Designing an antibody against a Facklamia SLAP domain-containing protein

The starting design was an antibody Fv whose light chain lay across the target's strands while its heavy chain met an adjoining loop. The target was a SLAP domain-containing protein from Facklamia, possibly just one domain of it. All structures and binding effects described here were computed, and none was measured.

Target: MALQLVSKRLNIKEPNDPAASFVIERLLVPDAIEQISFAFIPYQEAYVIDSFIVYDSNYNVRVDIQNICGSRKIILSRDKLASSTGTRVGPIPAGEWIVVFKLALPKPNWEWLIEYEVQAQPLITSQMSQ

Starting design: VH: DVQLQESGPSLVKPSQTLSLTCSVTGDSITNNDLSWIRKFPGNRLEYMGYVKYSGDTYYNPSLKSRISITRDTSKNQYYLDLNSVTTEDTATYYCANNNKGYWGQGTLVTVSA VL: DIVLTQSPATLSVTPGNSVSLSCRASQSIGFPLHWYQQKSHESPRLLIKFAFLQVSGIPSRFSGSGSGTDFTLSINSVETEDFGMYFCQQFGSNPHTFGGGTKLEIK

Modelled complex:
Amino acid sequence: MALQLVSKRLNIKEPNDPAASFVIERLLVPDAIEQISFAFIPYQEAYVIDSFIVYDSNYNVRVDIQNICGSRKIILSRDKLASSTGTRVGPIPAGEWIVVFKLALPKPNWEWLIEYEVQAQPLITSQMSQ
Amino acid sequence: DVQLQESGPSLVKPSQTLSLTCSVTGDSITNNDLSWIRKFPGNRLEYMGYVKYSGDTYYNPSLKSRISITRDTSKNQYYLDLNSVTTEDTATYYCANNNKGYWGQGTLVTVSA
Amino acid sequence: DIVLTQSPATLSVTPGNSVSLSCRASQSIGFPLHWYQQKSHESPRLLIKFAFLQVSGIPSRFSGSGSGTDFTLSINSVETEDFGMYFCQQFGSNPHTFGGGTKLEIK
């Protein structure tokens, strides 16, 4: 049973402020999580996510992926075999995580709509005892 | 409520080892990183190093092999050892989970003959 | 090491006015930059994390902006309790480093 931590649409406009092309999201991760999945789907034509970085609740980098094109799902798991390339496998600490990404905006006055979802899969008690 | 408190000597002689303890209440240190940060006279801050919740450490190269950061999870404490001190090590020493905004009150350590 | 240069070194302001404090990195660090306030005989107080993110319990008059090499802390309508030292700190590269500080004082 997966927990939905984030489900939102982001509207990103060409910035007068360079920081407006970055999205910084706070993510509250509960205790006893086996894996977290990050999904985003652009509504518009192909774009590149220049940077996608996720910091855990102690600000250790757990995801560091560059130059993502199109729709993408990224899985960070305690299990190496379940984890996507560009993730750092290990424990999933509870608390406030930080998600950072930048969209490459190829034209002036662009406006982006992107669907962003984060889901967490809880630990199963018998797996924790191992 | 998470609290951090530094303890240790306020006066250390040159060439000796400065040893400080950071006692933590209100949370387990196994869930948290901890940094040692010092403030020199004249308001300059230096990041000395950290220990991660995993137990992994990082030390500022400026301190070379003089620094050691350790912890005892059963006592919920962190420790700083700084070897071969000189008068230039006189500073206020903080233990902090600075990314979460938790700081000890700081302890002034004077290195003097 | 990444050098953080804060300017001005001292900023005198009349309460009620707004100010901006600058932090410039010697090379690009992206977003991993914190802003701290430190009053005399107190520990640093975290104001802004990741260049932009407000810390719970910090007044909304404090805001951060910038990325890469140029970062700004803005204080809208300065209050008398805001006087003291302000430091930026980067954690994008080891060793983590602090700026030299800006002293905010009453005009």

H: and L: mark the antibody's heavy and light chains, each numbered sequentially, and residues without a prefix belong to the target. Light-chain side chains covered F22, I24, Y55, I98 and V100 on the strands, and both chains met Y59 in the loop. Each variant was built on and compared with the reference, the best design up to then.

The first replacement was L:K49R. This framework lysine formed a salt bridge with E96, lay against Y59 and hydrogen-bonded to it, close to the positive R26. The variant was predicted to diminish binding greatly. No reliable bound arrangement emerged. Arginine keeps the charge, so its broader tip probably fitted this spot poorly.

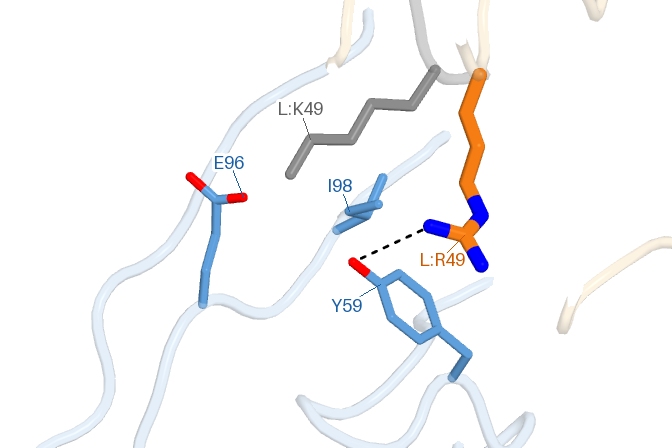
L:K49R beside Y59, E96 and I98, with the old side chain gray, the new one orange and target residues blue. Dashes in these pictures mark polar contacts in a single prediction; the text follows the consensus of the predictions, so the two can differ.

H:N99A came with L:F50Y. H:N99, in CDR-H3, rested on Y59, and L:F50, in CDR-L2, on Y55, Y59 and I98. A steep fall in binding was predicted, with no dependable placement of the antibody. Trimming the asparagine or adding a hydroxyl in a largely nonpolar patch could each have been responsible.

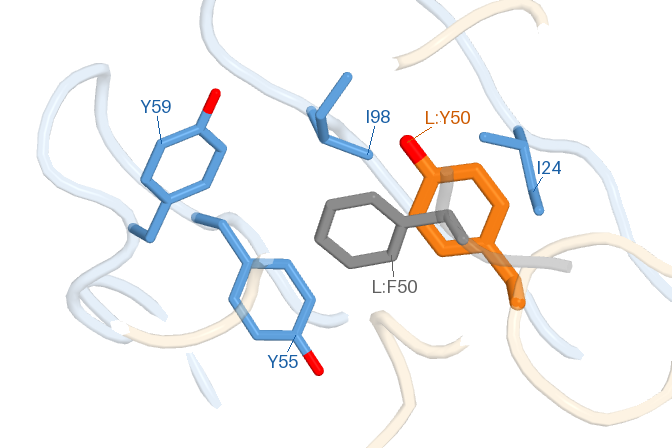
L:F50Y with I24, Y55, Y59 and I98.

H:D33L changed a CDR-H1 aspartate that leaned on N58 and made a backbone hydrogen bond to it. This was predicted to diminish binding sharply. The complex could not be modelled convincingly, perhaps because a branched, nonpolar side chain suits this polar loop badly.

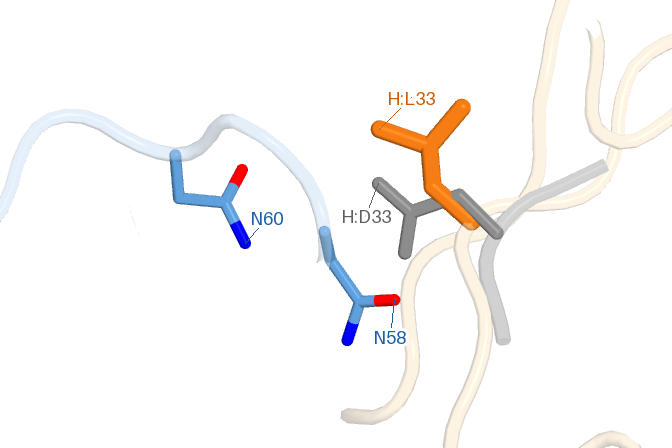
H:D33L near N58 and N60.

H:D33Y altered the same neighbour of N58, alongside L:V55F at a position without lasting target contact. Predicted binding was greatly diminished. The antibody's position was uncertain, and either added ring might have crowded its surroundings.

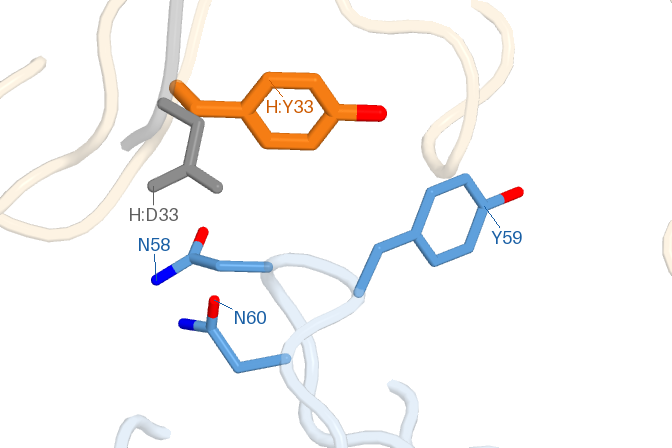
H:D33Y with N58, Y59 and N60.

Another variant combined H:D33E, L:L53M and L:F91N, whose original residues touched N58, the I24 and I98 pair, and Y59, respectively. Together they were predicted to diminish binding severely. Without a trustworthy complex, the cause stayed open, though losing the ring beside Y59 was one candidate.

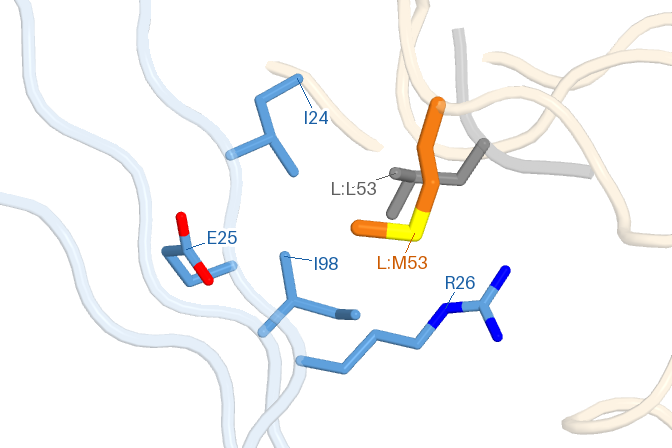
L:L53M among I24, E25, R26 and I98.

L:Q54T replaced a CDR-L2 glutamine joined to R26 by a backbone hydrogen bond. It was predicted to boost binding and became the reference. Threonine kept that bond and added another to R26, while H:N97 gained one to N58. These additions may have helped in this setting, although the contacts alone did not establish a preference for threonine.

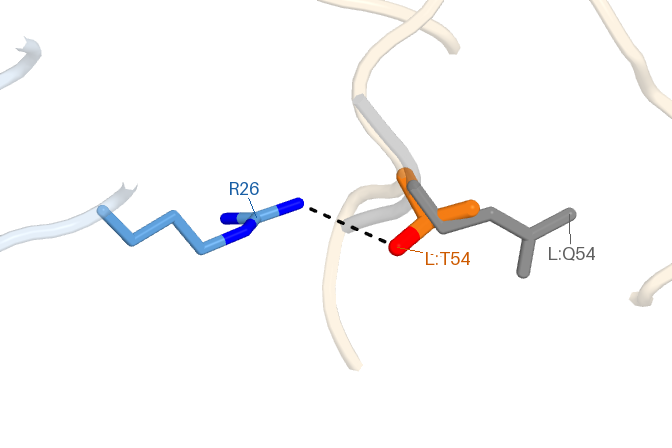
L:Q54T next to R26.

H:Y53A, L:G30D and L:P32R were then introduced together. H:Y53, in CDR-H2, hydrogen-bonded to D56 and lay against N58, P91 and P93. In CDR-L1, L:G30 had no regular partner and L:P32 only grazed Y55. The combination was predicted to boost binding, and all three replacements were carried forward.

H:A53 merely brushed N58, but L:D30 settled against F22, L:R32 hydrogen-bonded to Y55, and L:F31 gained contact with Y55. At the loop, H:N99 formed a backbone hydrogen bond with Y59 and H:K100 bonded to N58, while H:D33 lost its hold on N58 and N60. Fuller coverage of the strands plausibly outweighed the losses, but no single replacement could be credited.

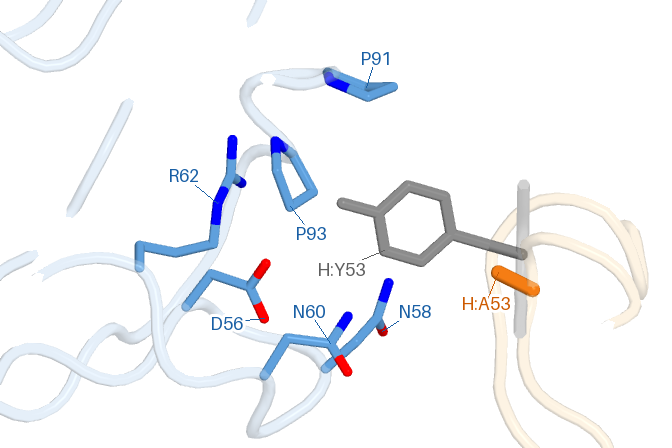
H:Y53A with D56, N58, N60, R62, P91 and P93.

L:T54Q restored glutamine where threonine now showed only the backbone hydrogen bond to R26. Binding was predicted to stay about level, so threonine remained. Glutamine made the same bond, suggesting that the side chain mattered little in this reference.

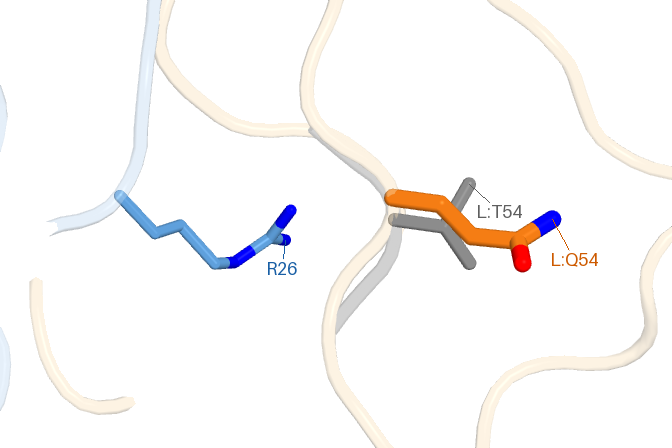
L:T54Q beside R26.

The next variant joined H:N99V, L:F31K and L:F50Y. H:N99 touched Y59 and shared a backbone hydrogen bond with it. L:F31 covered F22, I24, I53, Y55 and V100, and L:F50 covered I24, Y55, Y59 and I98. The set was predicted to diminish binding drastically. No credible complex formed. Burying a charge in the nonpolar patch was a likely cost, although the other two replacements may have contributed.

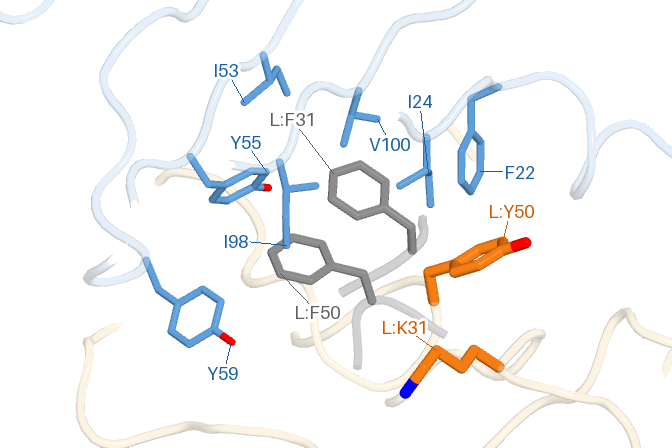
L:F50Y and L:F31K against F22, I24, I53, Y55, Y59, I98 and V100.

H:D33H revisited the aspartate, by now only in glancing contact with N58 and N60. Predicted binding was essentially unchanged, and the reference stood. Histidine just skimmed N58, so this loosely engaged position apparently had room for another polar residue.

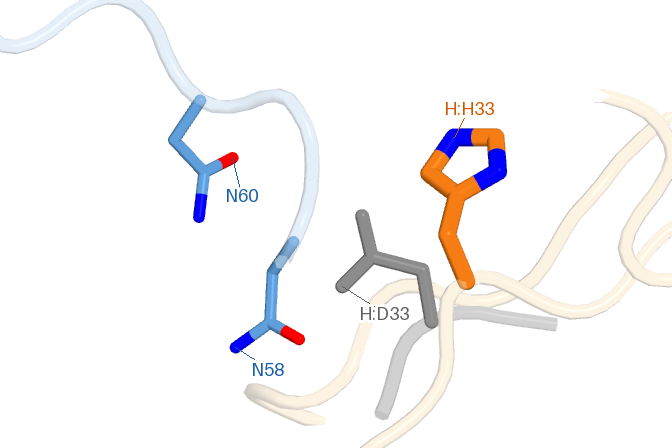
H:D33H near N58 and N60.

H:K100D, L:F31W and L:R32V replaced the lysine bonded to N58, the ring spanning F22, I24, I53, Y55 and V100, and the arginine bonded to Y55. This variant was predicted to diminish binding strongly. H:D100 had no stable partner, L:V32 scarcely reached Y55, and L:D30 left F22. Tryptophan kept most of the old contacts, reached K102 and hydrogen-bonded to Y55, while H:D33 regained N58 and N60. Those gains apparently failed to offset the lost contacts, altered charge or added bulk.

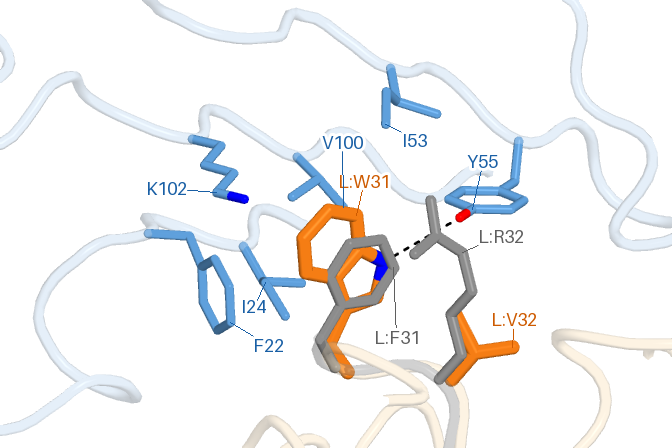
L:F31W and L:R32V with F22, I24, I53, Y55, V100 and K102.

Pairing L:F31W with L:F50L changed both rings lying over I24 and Y55. A large drop in binding was predicted. The antibody found no well-defined position, possibly because enlarging one side chain and shrinking the other spoiled their joint fit.

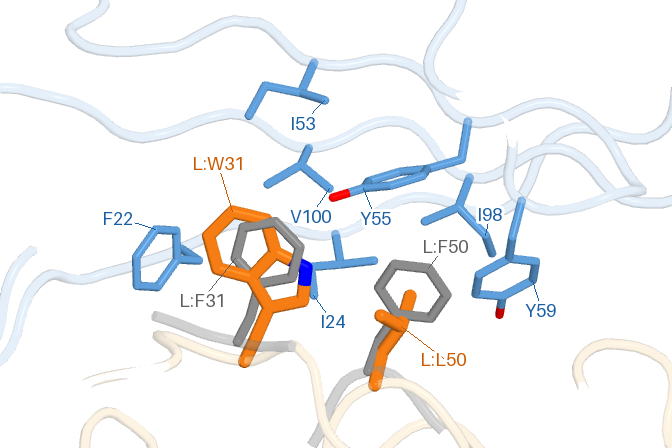
L:F31W and L:F50L with F22, I24, I53, Y55, Y59, I98 and V100.

L:T54S removed a methyl group from the threonine whose backbone bonded to R26. It was predicted to leave binding much as it was and was not kept. Serine retained that bond and added a second, while L:K49 came near the like-charged R26. The shared backbone bond probably explained why all three residues performed similarly in this reference.

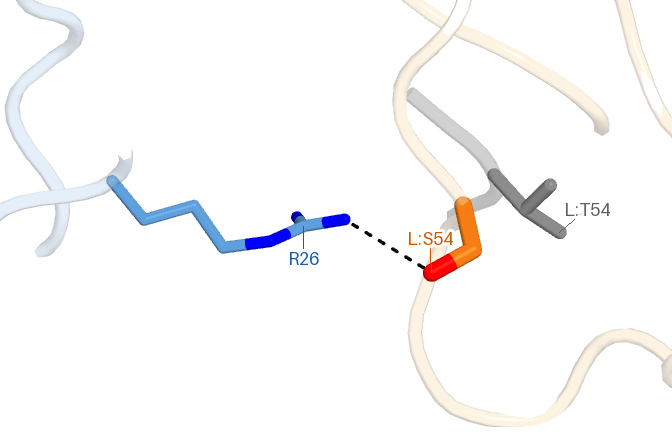
L:T54S next to R26.

H:N98K and H:G101K changed two CDR-H3 residues that lacked consistent target contacts. The pair was predicted to boost binding and became the reference. H:K98 hydrogen-bonded to N60 and the backbone of N58, whereas H:K101 found no lasting partner. H:D33 recovered its contacts with N58 and N60, while the hydrogen bonds from H:N99 to Y59 and H:K100 to N58 disappeared. Lysine's long reach to the loop's oxygen atoms may explain the gain, but neither replacement was tried alone.

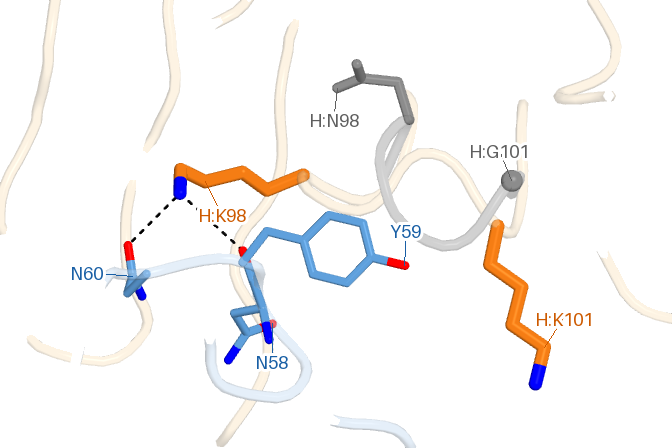
H:N98K and H:G101K with N58, Y59 and N60, the old binder superimposed on the new pose.

That design was the best overall, carrying H:Y53A, H:N98K, H:G101K, L:G30D, L:P32R and L:Q54T. Its interface was modelled with confidence, and it was predicted to boost binding greatly over the start.

Final design: VH: DVQLQESGPSLVKPSQTLSLTCSVTGDSITNNDLSWIRKFPGNRLEYMGYVKASGDTYYNPSLKSRISITRDTSKNQYYLDLNSVTTEDTATYYCANKNKKYWGQGTLVTVSA VL: DIVLTQSPATLSVTPGNSVSLSCRASQSIDFRLHWYQQKSHESPRLLIKFAFLTVSGIPSRFSGSGSGTDFTLSINSVETEDFGMYFCQQFGSNPHTFGGGTKLEIK

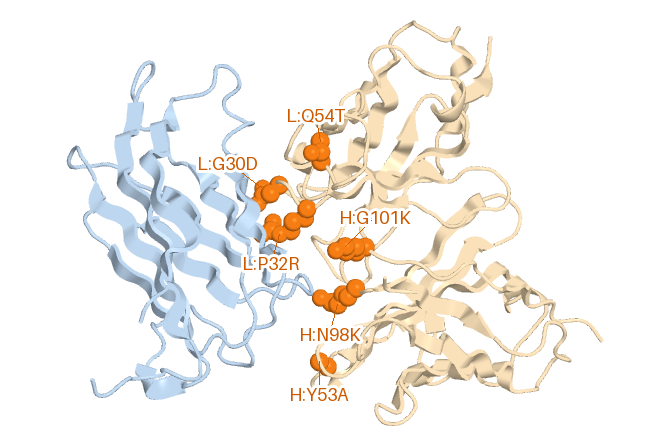
The final complex, with the target pale blue, the binder pale orange and side chains that differ from the start as orange spheres.

The predictions favored phenylalanines at L:31 and L:50 over the target's nonpolar strands, flanked by L:F52, L:L53 and L:F91, and lysine at L:49 between E96 and Y59. Around this core they favored polar partners: arginine at L:32 for Y55, aspartate at L:30 beside F22, asparagine at H:99 against Y59, and lysine at H:98 with aspartate at H:33 for N58 and N60. Most of these preferences rested on combined replacements. L:54 offered R26 a backbone bond and accepted several polar side chains, and H:53 did not need its ring. The clearest choices to avoid were arginine at L:49 and leucine at H:33, and every variant that altered L:F31 or L:F50 was predicted to diminish binding greatly.